The target was a Nudix hydrolase domain-containing protein from Actinomycetes.

Target sequence: MPPEDARGFAGVVLVDRRGWILLQERDEHARVDPEVWGLSGGHLEPGETPDEGALRELEEETGVRLDHGQLREVGAFANDHRESYGTWDRMWVYAAACDLTDADIDCREGRQIVFVDPEVARGLPLTKGAEAIVPAFLRSDVYASMAP

Starting minibinder sequence: MFRLRAKAKLKGDKVYADATLKDLETGEEVPAYLVMPLNEKPSVFIDGFKPKNIDLLLWILQNKGFKVLRKMLKNGEFTDGKEVDIDEEVSDDD

Computed backbone of the complex, before any changes:
Amino acid sequence: MPPEDARGFAGVVLVDRRGWILLQERDEHARVDPEVWGLSGGHLEPGETPDEGALRELEEETGVRLDHGQLREVGAFANDHRESYGTWDRMWVYAAACDLTDADIDCREGRQIVFVDPEVARGLPLTKGAEAIVPAFLRSDVYASMAP
Amino acid sequence: MFRLRAKAKLKGDKVYADATLKDLETGEEVPAYLVMPLNEKPSVFIDGFKPKNIDLLLWILQNKGFKVLRKMLKNGEFTDGKEVDIDEEVSDDD
Repeated sequence: MPPEDARGFAGVVLVDRRGWILLQERDEHARVDPEVWGLSGGHLEPGETPDEGALRELEEETGVRLDHGQLREVGAFANDHRESYGTWDRMWVYAAACDLTDADIDCREGRQIVFVDPEVARGLPLTKGAEAIVPAFLRSDVYASMAP
Repeated sequence: MFRLRAKAKLKGDKVYADATLKDLETGEEVPAYLVMPLNEKPSVFIDGFKPKNIDLLLWILQNKGFKVLRKMLKNGEFTDGKEVDIDEEVSDDD
């Protein structure tokens, strides 16, 4: 049955005017999935709702500030890390269309944070989260509503 | 009781499945995606924010989907790159 001790995560996938998605390349020192590409996001703080956490993590990692009204709900991801890290992870995923370019992104975490062409993204080494989320998101009605 | 329908394929060292999970009591149906390394439980994603039972749905996909896909793998039902159809009833008990 679902564990009561799931750790909560949240994140936002930005989509630019070309339909490219914002991804983060992790550096070689990351404890989990070094040198692969993932989504912006992180742990929810006590009392924080998923949308609050997604917005906070986006700003902390990239300097980008969005309003709650800009977020679209994408879906939920789970991975069981209990054997490796003692946790069952659950992530709420949002997306937002934006007019930003790479120059507007302040990379505050990882090796780089840039908009990536979906065709290129499909060939990147992805984190477990991104590997499950990105293909599903790119096929979704939410993404279709944002892409040119 | 739930109904798991999926199209799955073995590609490299992972099984990928485009799935739908239906709650047979409520009729609620959700699209999902599973990525299963050959010796691990799948990572799972549900399209959309589901109501009060989303943790149950994620758990069902991760654990019951695992049993279905693992059995098929052990039975040699995957040829690399070929899509295989799945239509199974799964329970929320173990």

All structures and binding outcomes here were computed predictions, and none was checked by experiment.

The first mutant, Leu56Ile+Asp92Asn, reduced predicted binding relative to the starting design, which remained the incumbent, the best design so far. Leu56, in the binder's first helix, had rested against target Met1 and Pro2, while loop residue Asp92 had only grazed that methionine. Neither replacement kept a steady contact. Isoleucine branches closer to the backbone and may have lacked the reach, although the two swaps were not tested separately.

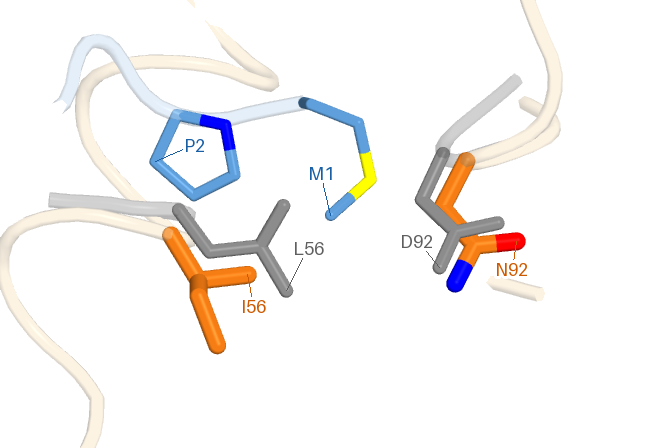
Leu56Ile+Asp92Asn near target Met1 and Pro2, with old side chains in gray, new ones in orange and target residues in blue. The close-ups each come from a single predicted structure, whose polar contacts are dashed; some don't hold up in repeat predictions, and the text doesn't count them.

Ile46Gly reduced predicted binding sharply. This position in the binder's fourth strand kept its backbone hydrogen bond to target Ala76, but binder Leu58 lost its packing against target Ala76 and Trp88. Glycine is flexible and a poor strand former, so removing the side chain may have loosened the support for both strand and helix.

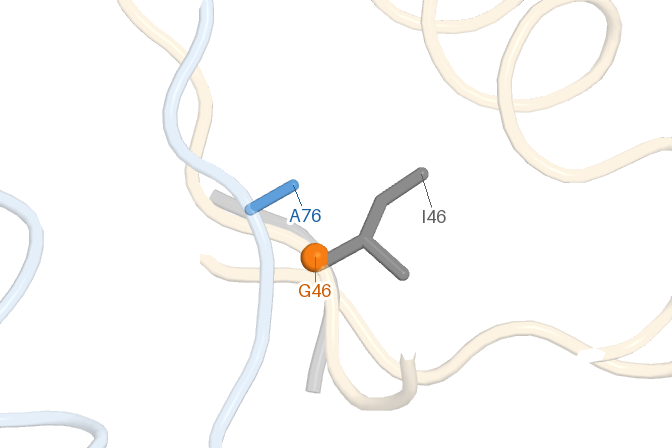
Ile46Gly beside target Ala76.

With Phe49Met, predicted binding improved, and this mutant became the incumbent. In the loop after the binder's fourth strand, phenylalanine had lain against target Glu73, Val74, Gly75, Trp92 and Tyr94. Methionine covered much the same patch, exchanging target Val74 for Val93. Its flexible, unbranched chain probably fitted beside the target's aromatic rings more easily than a rigid ring did.

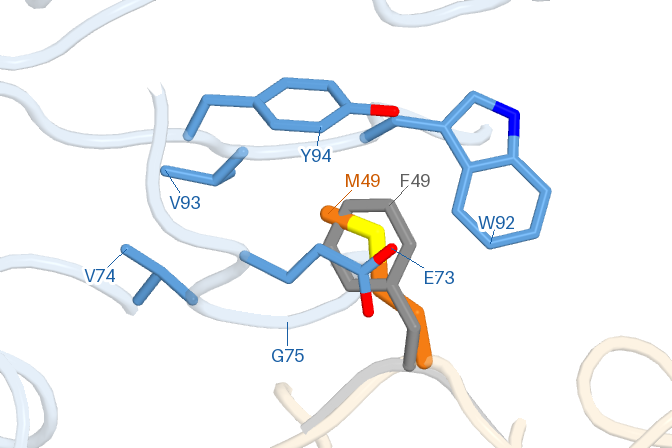
Phe49Met among target Glu73, Val74, Gly75, Trp92, Val93 and Tyr94.

Val44Tyr+Leu58Tyr was far inferior to the new incumbent by the score. Binder Val44, in the fourth strand, had touched target Ala78 and hydrogen-bonded to its backbone, while Leu58 in the binder's helix had covered target Ala76, Ala78 and Trp88. The mutant could not be placed reliably on the target. Two large rings may have overcrowded this area, but neither could be blamed alone.

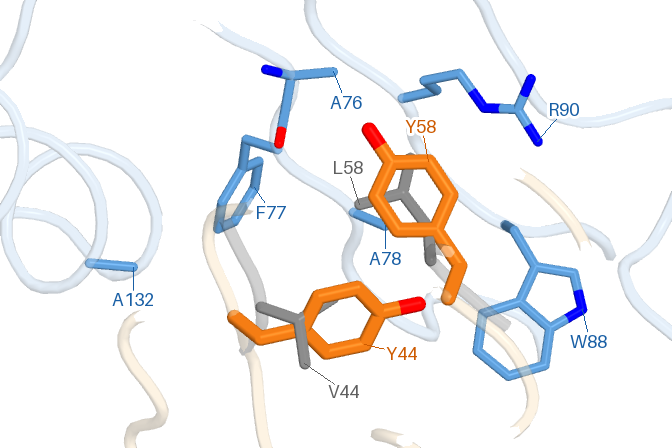
Val44Tyr+Leu58Tyr with target Ala76, Phe77, Ala78, Trp88, Arg90 and Ala132.

Predicted binding was greatly reduced by Lys14Ser. From the binder's second strand, lysine had lain along target Glu131 and formed a salt bridge with it. The short, neutral serine made no lasting contact, and binder Val35 also parted from that glutamate. This suggested that the site rewarded a long side chain ending in a positive charge.

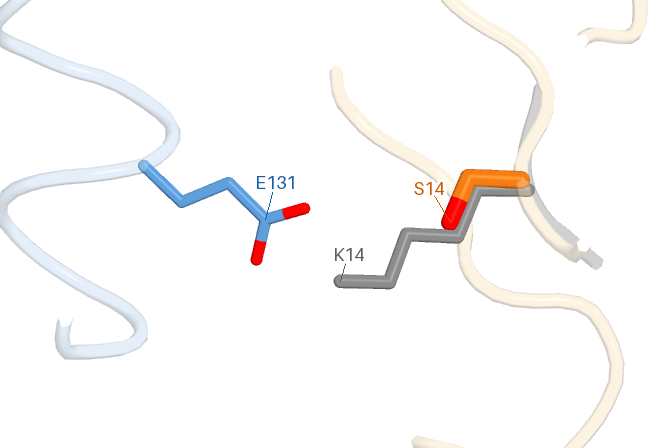
Lys14Ser near target Glu131.

Phe45Ile proved far inferior by the score. From the binder's fourth strand, phenylalanine had reached target strand residues Val74 through Phe77 and Val93, as well as target helix residues Ile133 and Ala136. With isoleucine, no trustworthy model of the complex emerged. Being hydrophobic was apparently not enough, and spanning this site probably took the length and flat face of the ring.

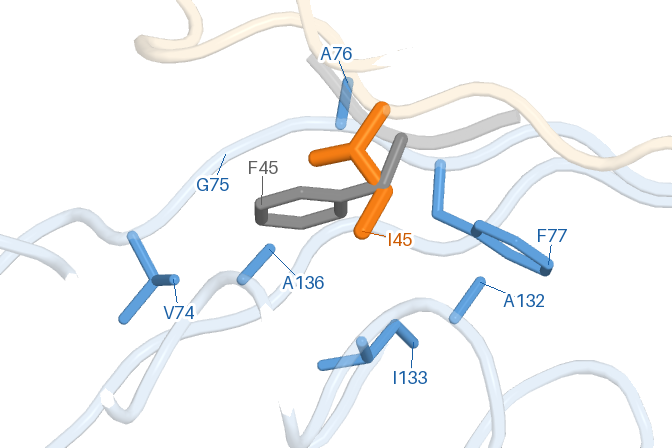
Phe45Ile with target Val74 through Phe77, Ala132, Ile133 and Ala136.

Val44Phe strongly reduced predicted binding. Like valine, phenylalanine touched target Ala78 and kept the backbone hydrogen bond to it. The losses lay in the binder's helix, where Asp55, Leu56 and Leu58 stopped packing against target Pro2, Met1 and Ala76, respectively. The larger ring may have nudged the helix aside, which would also fit the earlier mutant carrying tyrosine here.

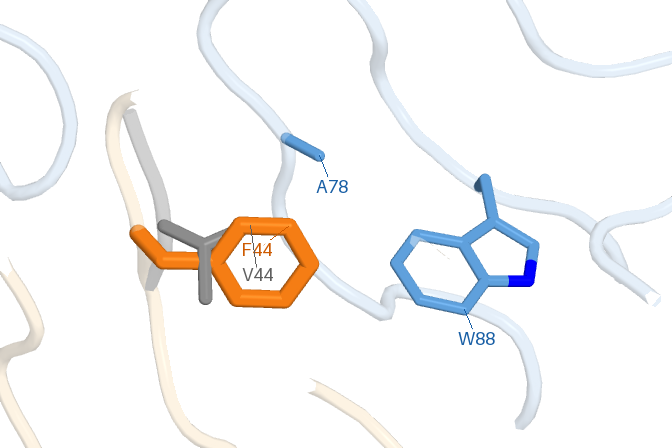
Val44Phe beside target Ala78 and Trp88.

The charge reversal Lys14Glu left predicted binding much reduced. The salt bridge to target Glu131 gave way to two negative charges close together, which presumably repelled each other. Since neutral serine had also been very costly, losing the attraction may have accounted for much of the damage.

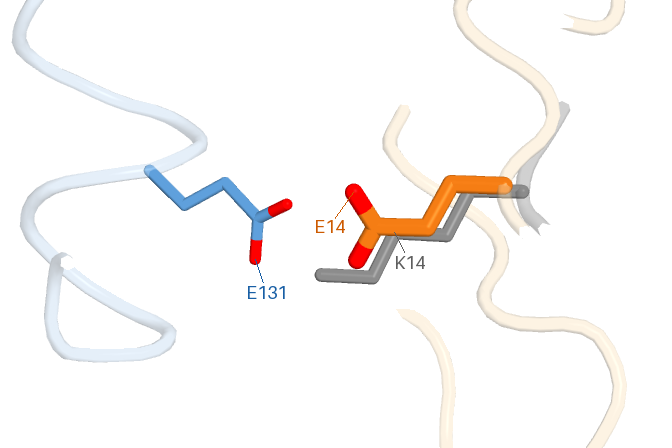
Lys14Glu near target Glu131.

By the score, Leu56Tyr+Trp59Leu was inferior to the incumbent. Both original residues in the binder's helix had pressed against target Met1 and Pro2, and the tryptophan had also hydrogen-bonded to the methionine's backbone, something a leucine side chain cannot do. Neither replacement held on to the target. Farther away, binder Glu40 and Lys41 lost their salt bridges to target Lys128 and Asp80, so the cost may not have been purely local.

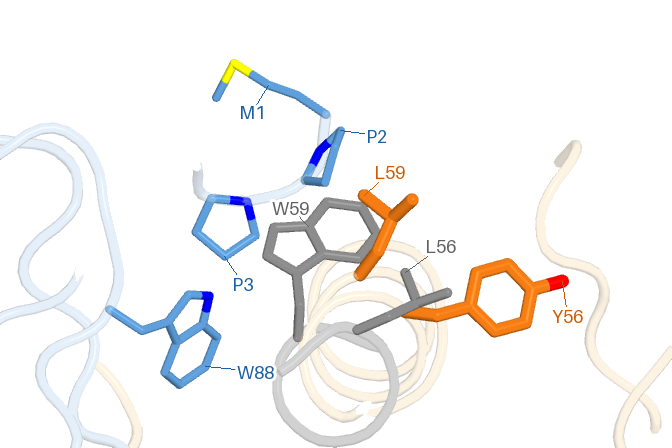
Leu56Tyr+Trp59Leu with target Met1, Pro2, Pro3 and Trp88.

Tyr33Trp brought a large reduction in predicted binding. Tyrosine in the binder's third strand had sat on target helix residues Ala132, Pro135 and Ala136. Tryptophan kept these, reached target Arg139 and hydrogen-bonded to the backbone of target Glu131. However, binder Val44 lost its packing with target Ala78, and target Trp88 lost its packing with binder Leu58 and its hydrogen bond to binder Gln62. The bigger ring may have gained local contacts by shifting the rest of the binder.

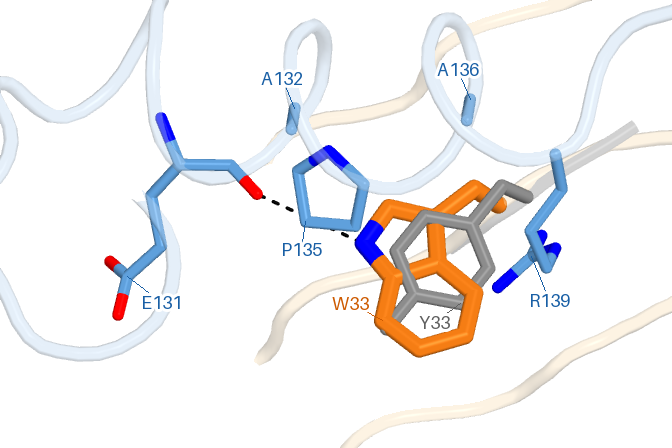
Tyr33Trp with target Glu131, Ala132, Pro135, Ala136 and Arg139.

The Pro42Leu mutant was far inferior by the score. Proline, in the loop before the binder's fourth strand, had only brushed target Asn79, and leucine made similarly faint contact with target Ala78 through Asp80. Binder Val44, Leu56 and Gln62 each lost an interaction. Local contacts explained little, but proline's rigid backbone may have held the loop in a useful shape.

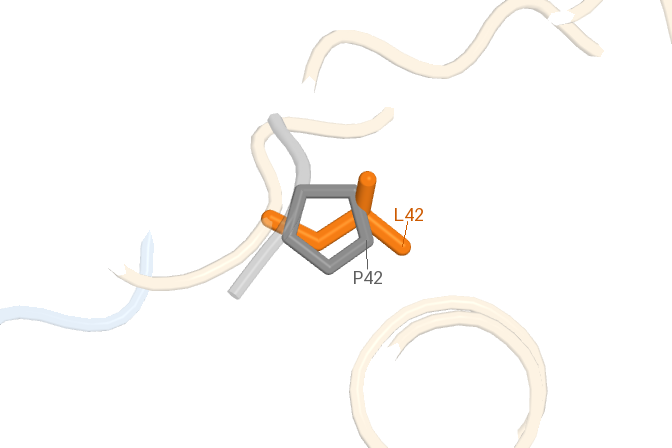
Pro42Leu, with no target residue close enough to be drawn.

Phe45Lys reduced predicted binding severely, and the model no longer settled on a dependable binding arrangement. The swap put a charge where the ring had occupied a nonpolar site lined by target residues including Val74, Phe77 and Ile133. Burying a charge without a partner is costly, and together with the isoleucine result this pointed to a need for both nonpolar character and a suitable shape.

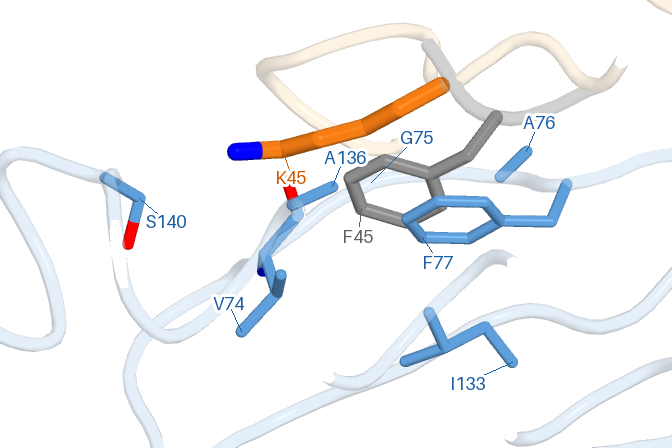
Phe45Lys with target Val74 through Phe77, Ile133, Ala136 and Ser140.

For Tyr33His+Met49Pro, predicted binding was heavily reduced. Histidine kept contact with target Ala136 and hydrogen-bonded to target Arg139, but gave up Ala132 and Pro135 on that helix. Proline merely skimmed target Glu73, abandoning the rest of methionine's patch, although binder Lys50 now touched target Trp92. Both swaps removed nonpolar packing, and either could have driven the result.

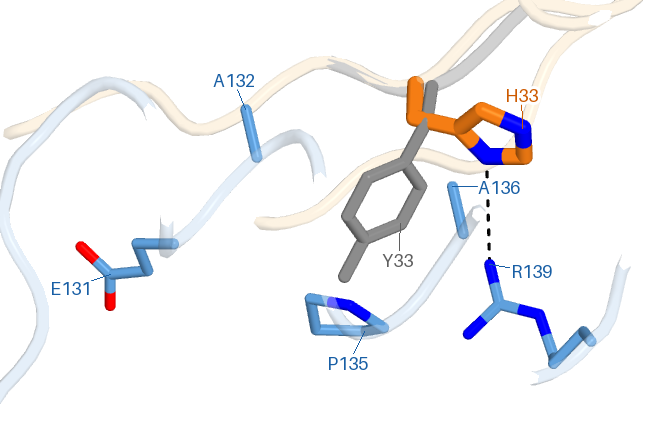
Tyr33His with target Glu131, Ala132, Pro135, Ala136 and Arg139.

Met49Gln+Trp59Val came out far inferior by the score. Glutamine is about as long as methionine but polar, and it made only glancing contact with target Gly75 and Ala76, leaving the target's Trp92 and Tyr94. The small valine lost tryptophan's hold on target Met1 and Pro2, and the salt bridges from binder Glu40 and Lys41 disappeared too. Weakening two separate patches was a plausible cause, with each swap's share unknown.

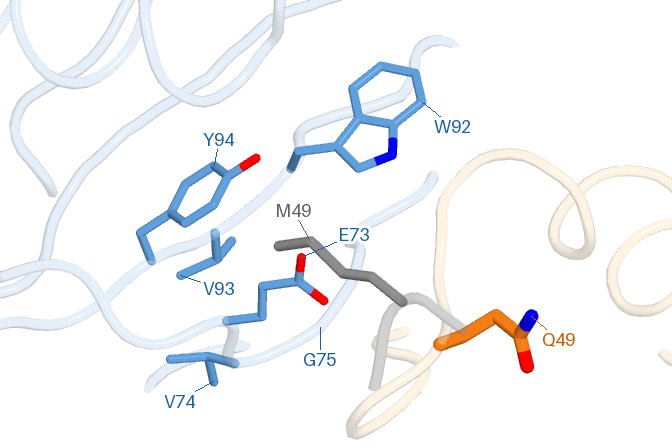
Met49Gln among target Glu73, Val74, Gly75, Trp92, Val93 and Tyr94.

Lys14Gly+Gln62Leu reduced predicted binding. Glycine removed the salt bridge to target Glu131. In the binder's helix, Gln62 had touched target Asp80 and hydrogen-bonded to target Trp88, whereas leucine leaned on target Ala78 and Asn79. The setback was smaller than with the other Lys14 swaps, so leucine may have compensated in part, but it was never tested alone.

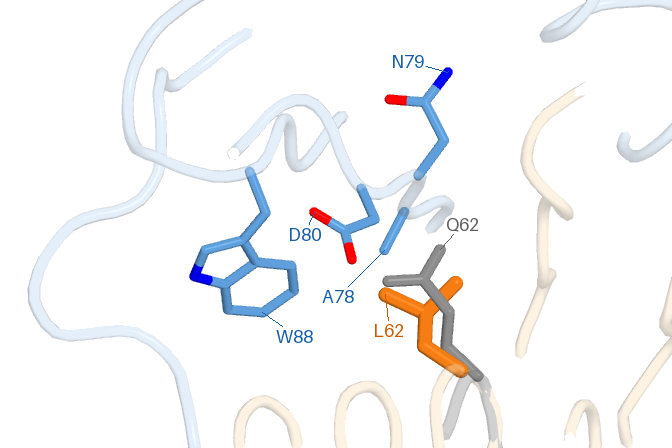
Gln62Leu near target Ala78, Asn79, Asp80 and Trp88.

Met49Leu+Pro51Ala was inferior by the score. Leucine retained most of methionine's partners, gaining target Ala76 while losing target Val93. Binder loop position 51 had no persistent target contact before or after. The branched leucine may have fitted less well, or removing proline may have slackened the loop, and this pair could not distinguish the two.

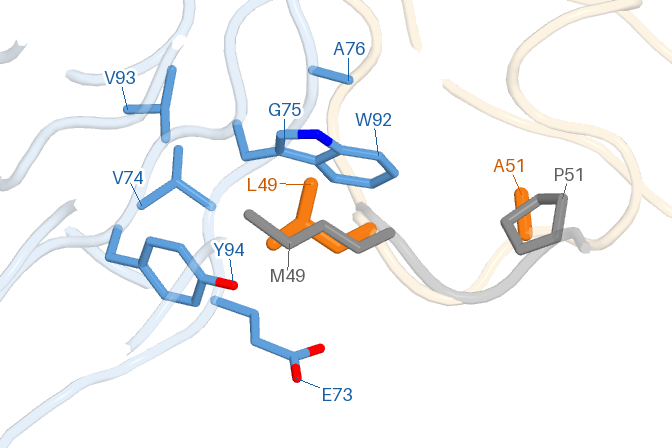
Met49Leu+Pro51Ala with target Glu73 through Ala76 and Trp92 through Tyr94.

Asp47Leu+Ile60Val improved predicted binding and became the incumbent. Aspartate in the binder's fourth strand had hardly engaged target Val74, Gly75 and Ser140, whereas leucine settled against target Ala136. Binder helix position 60 made no steady target contact with either side chain, and binder Val44 lost its packing with target Ala78. Replacing a charge with a nonpolar group beside a hydrophobic surface was a reasonable explanation, but an effect of Val60 within the binder could not be excluded.

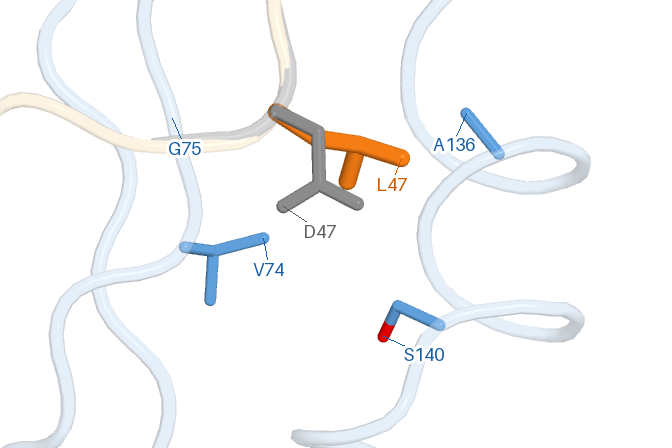
Asp47Leu near target Val74, Gly75, Ala136 and Ser140.

That last incumbent was the best design overall. It carried Phe49Met+Asp47Leu+Ile60Val, and its predicted binding was greatly improved over the start.

Final minibinder sequence: MFRLRAKAKLKGDKVYADATLKDLETGEEVPAYLVMPLNEKPSVFILGMKPKNIDLLLWVLQNKGFKVLRKMLKNGEFTDGKEVDIDEEVSDDD

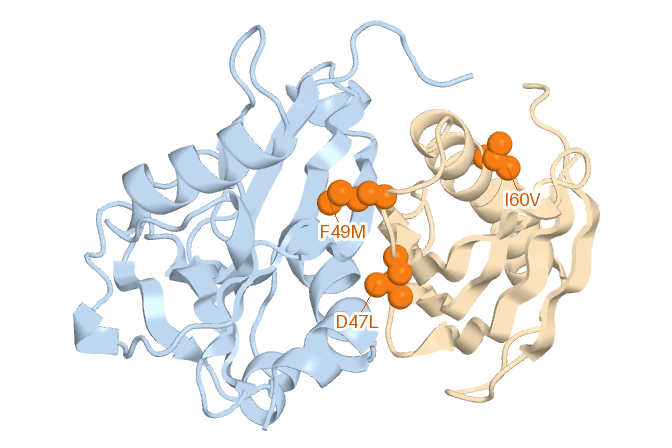
The final complex, with the target in pale blue, the binder in pale orange and side chains that differ from the start as orange spheres.

The predictions favored a binder that paired with the target's strand, through backbone hydrogen bonds from binder Val44, Ile46 and Gly48 to target Ala78, Ala76 and Val74. Along this stretch of the binder they preferred compact valine at 44, phenylalanine at 45 between the target's strand and helix, and isoleucine over glycine at 46. Flexible, nonpolar Met49 suited the patch around target Trp92 and Tyr94. Binder Leu47, against target Ala136, was favored in combination with Val60.

Around that core, the preferred designs kept a positive binder Lys14 opposite target Glu131, binder Tyr33 on the target's helix and proline at binder position 42. In the binder's helix, Leu56 and Trp59 held the target's N-terminus, and Leu58 lay over the target's strand. Salt bridges from binder Asp18, Glu40, Lys41 and Asp55 to target Arg139, Lys128, Asp80 and Arg90 were also present, though never tested directly.

In the binder, the predictions argued against losing the positive charge at 14, the proline at 42 or the ring at 45, and against an aromatic residue at 44 or tryptophan at 33. Proline and glutamine at 49, and smaller residues at 59, also looked unfavorable, though only in paired swaps. Overall, they favored side chains that fitted their own patch while leaving the rest of the interface largely in place.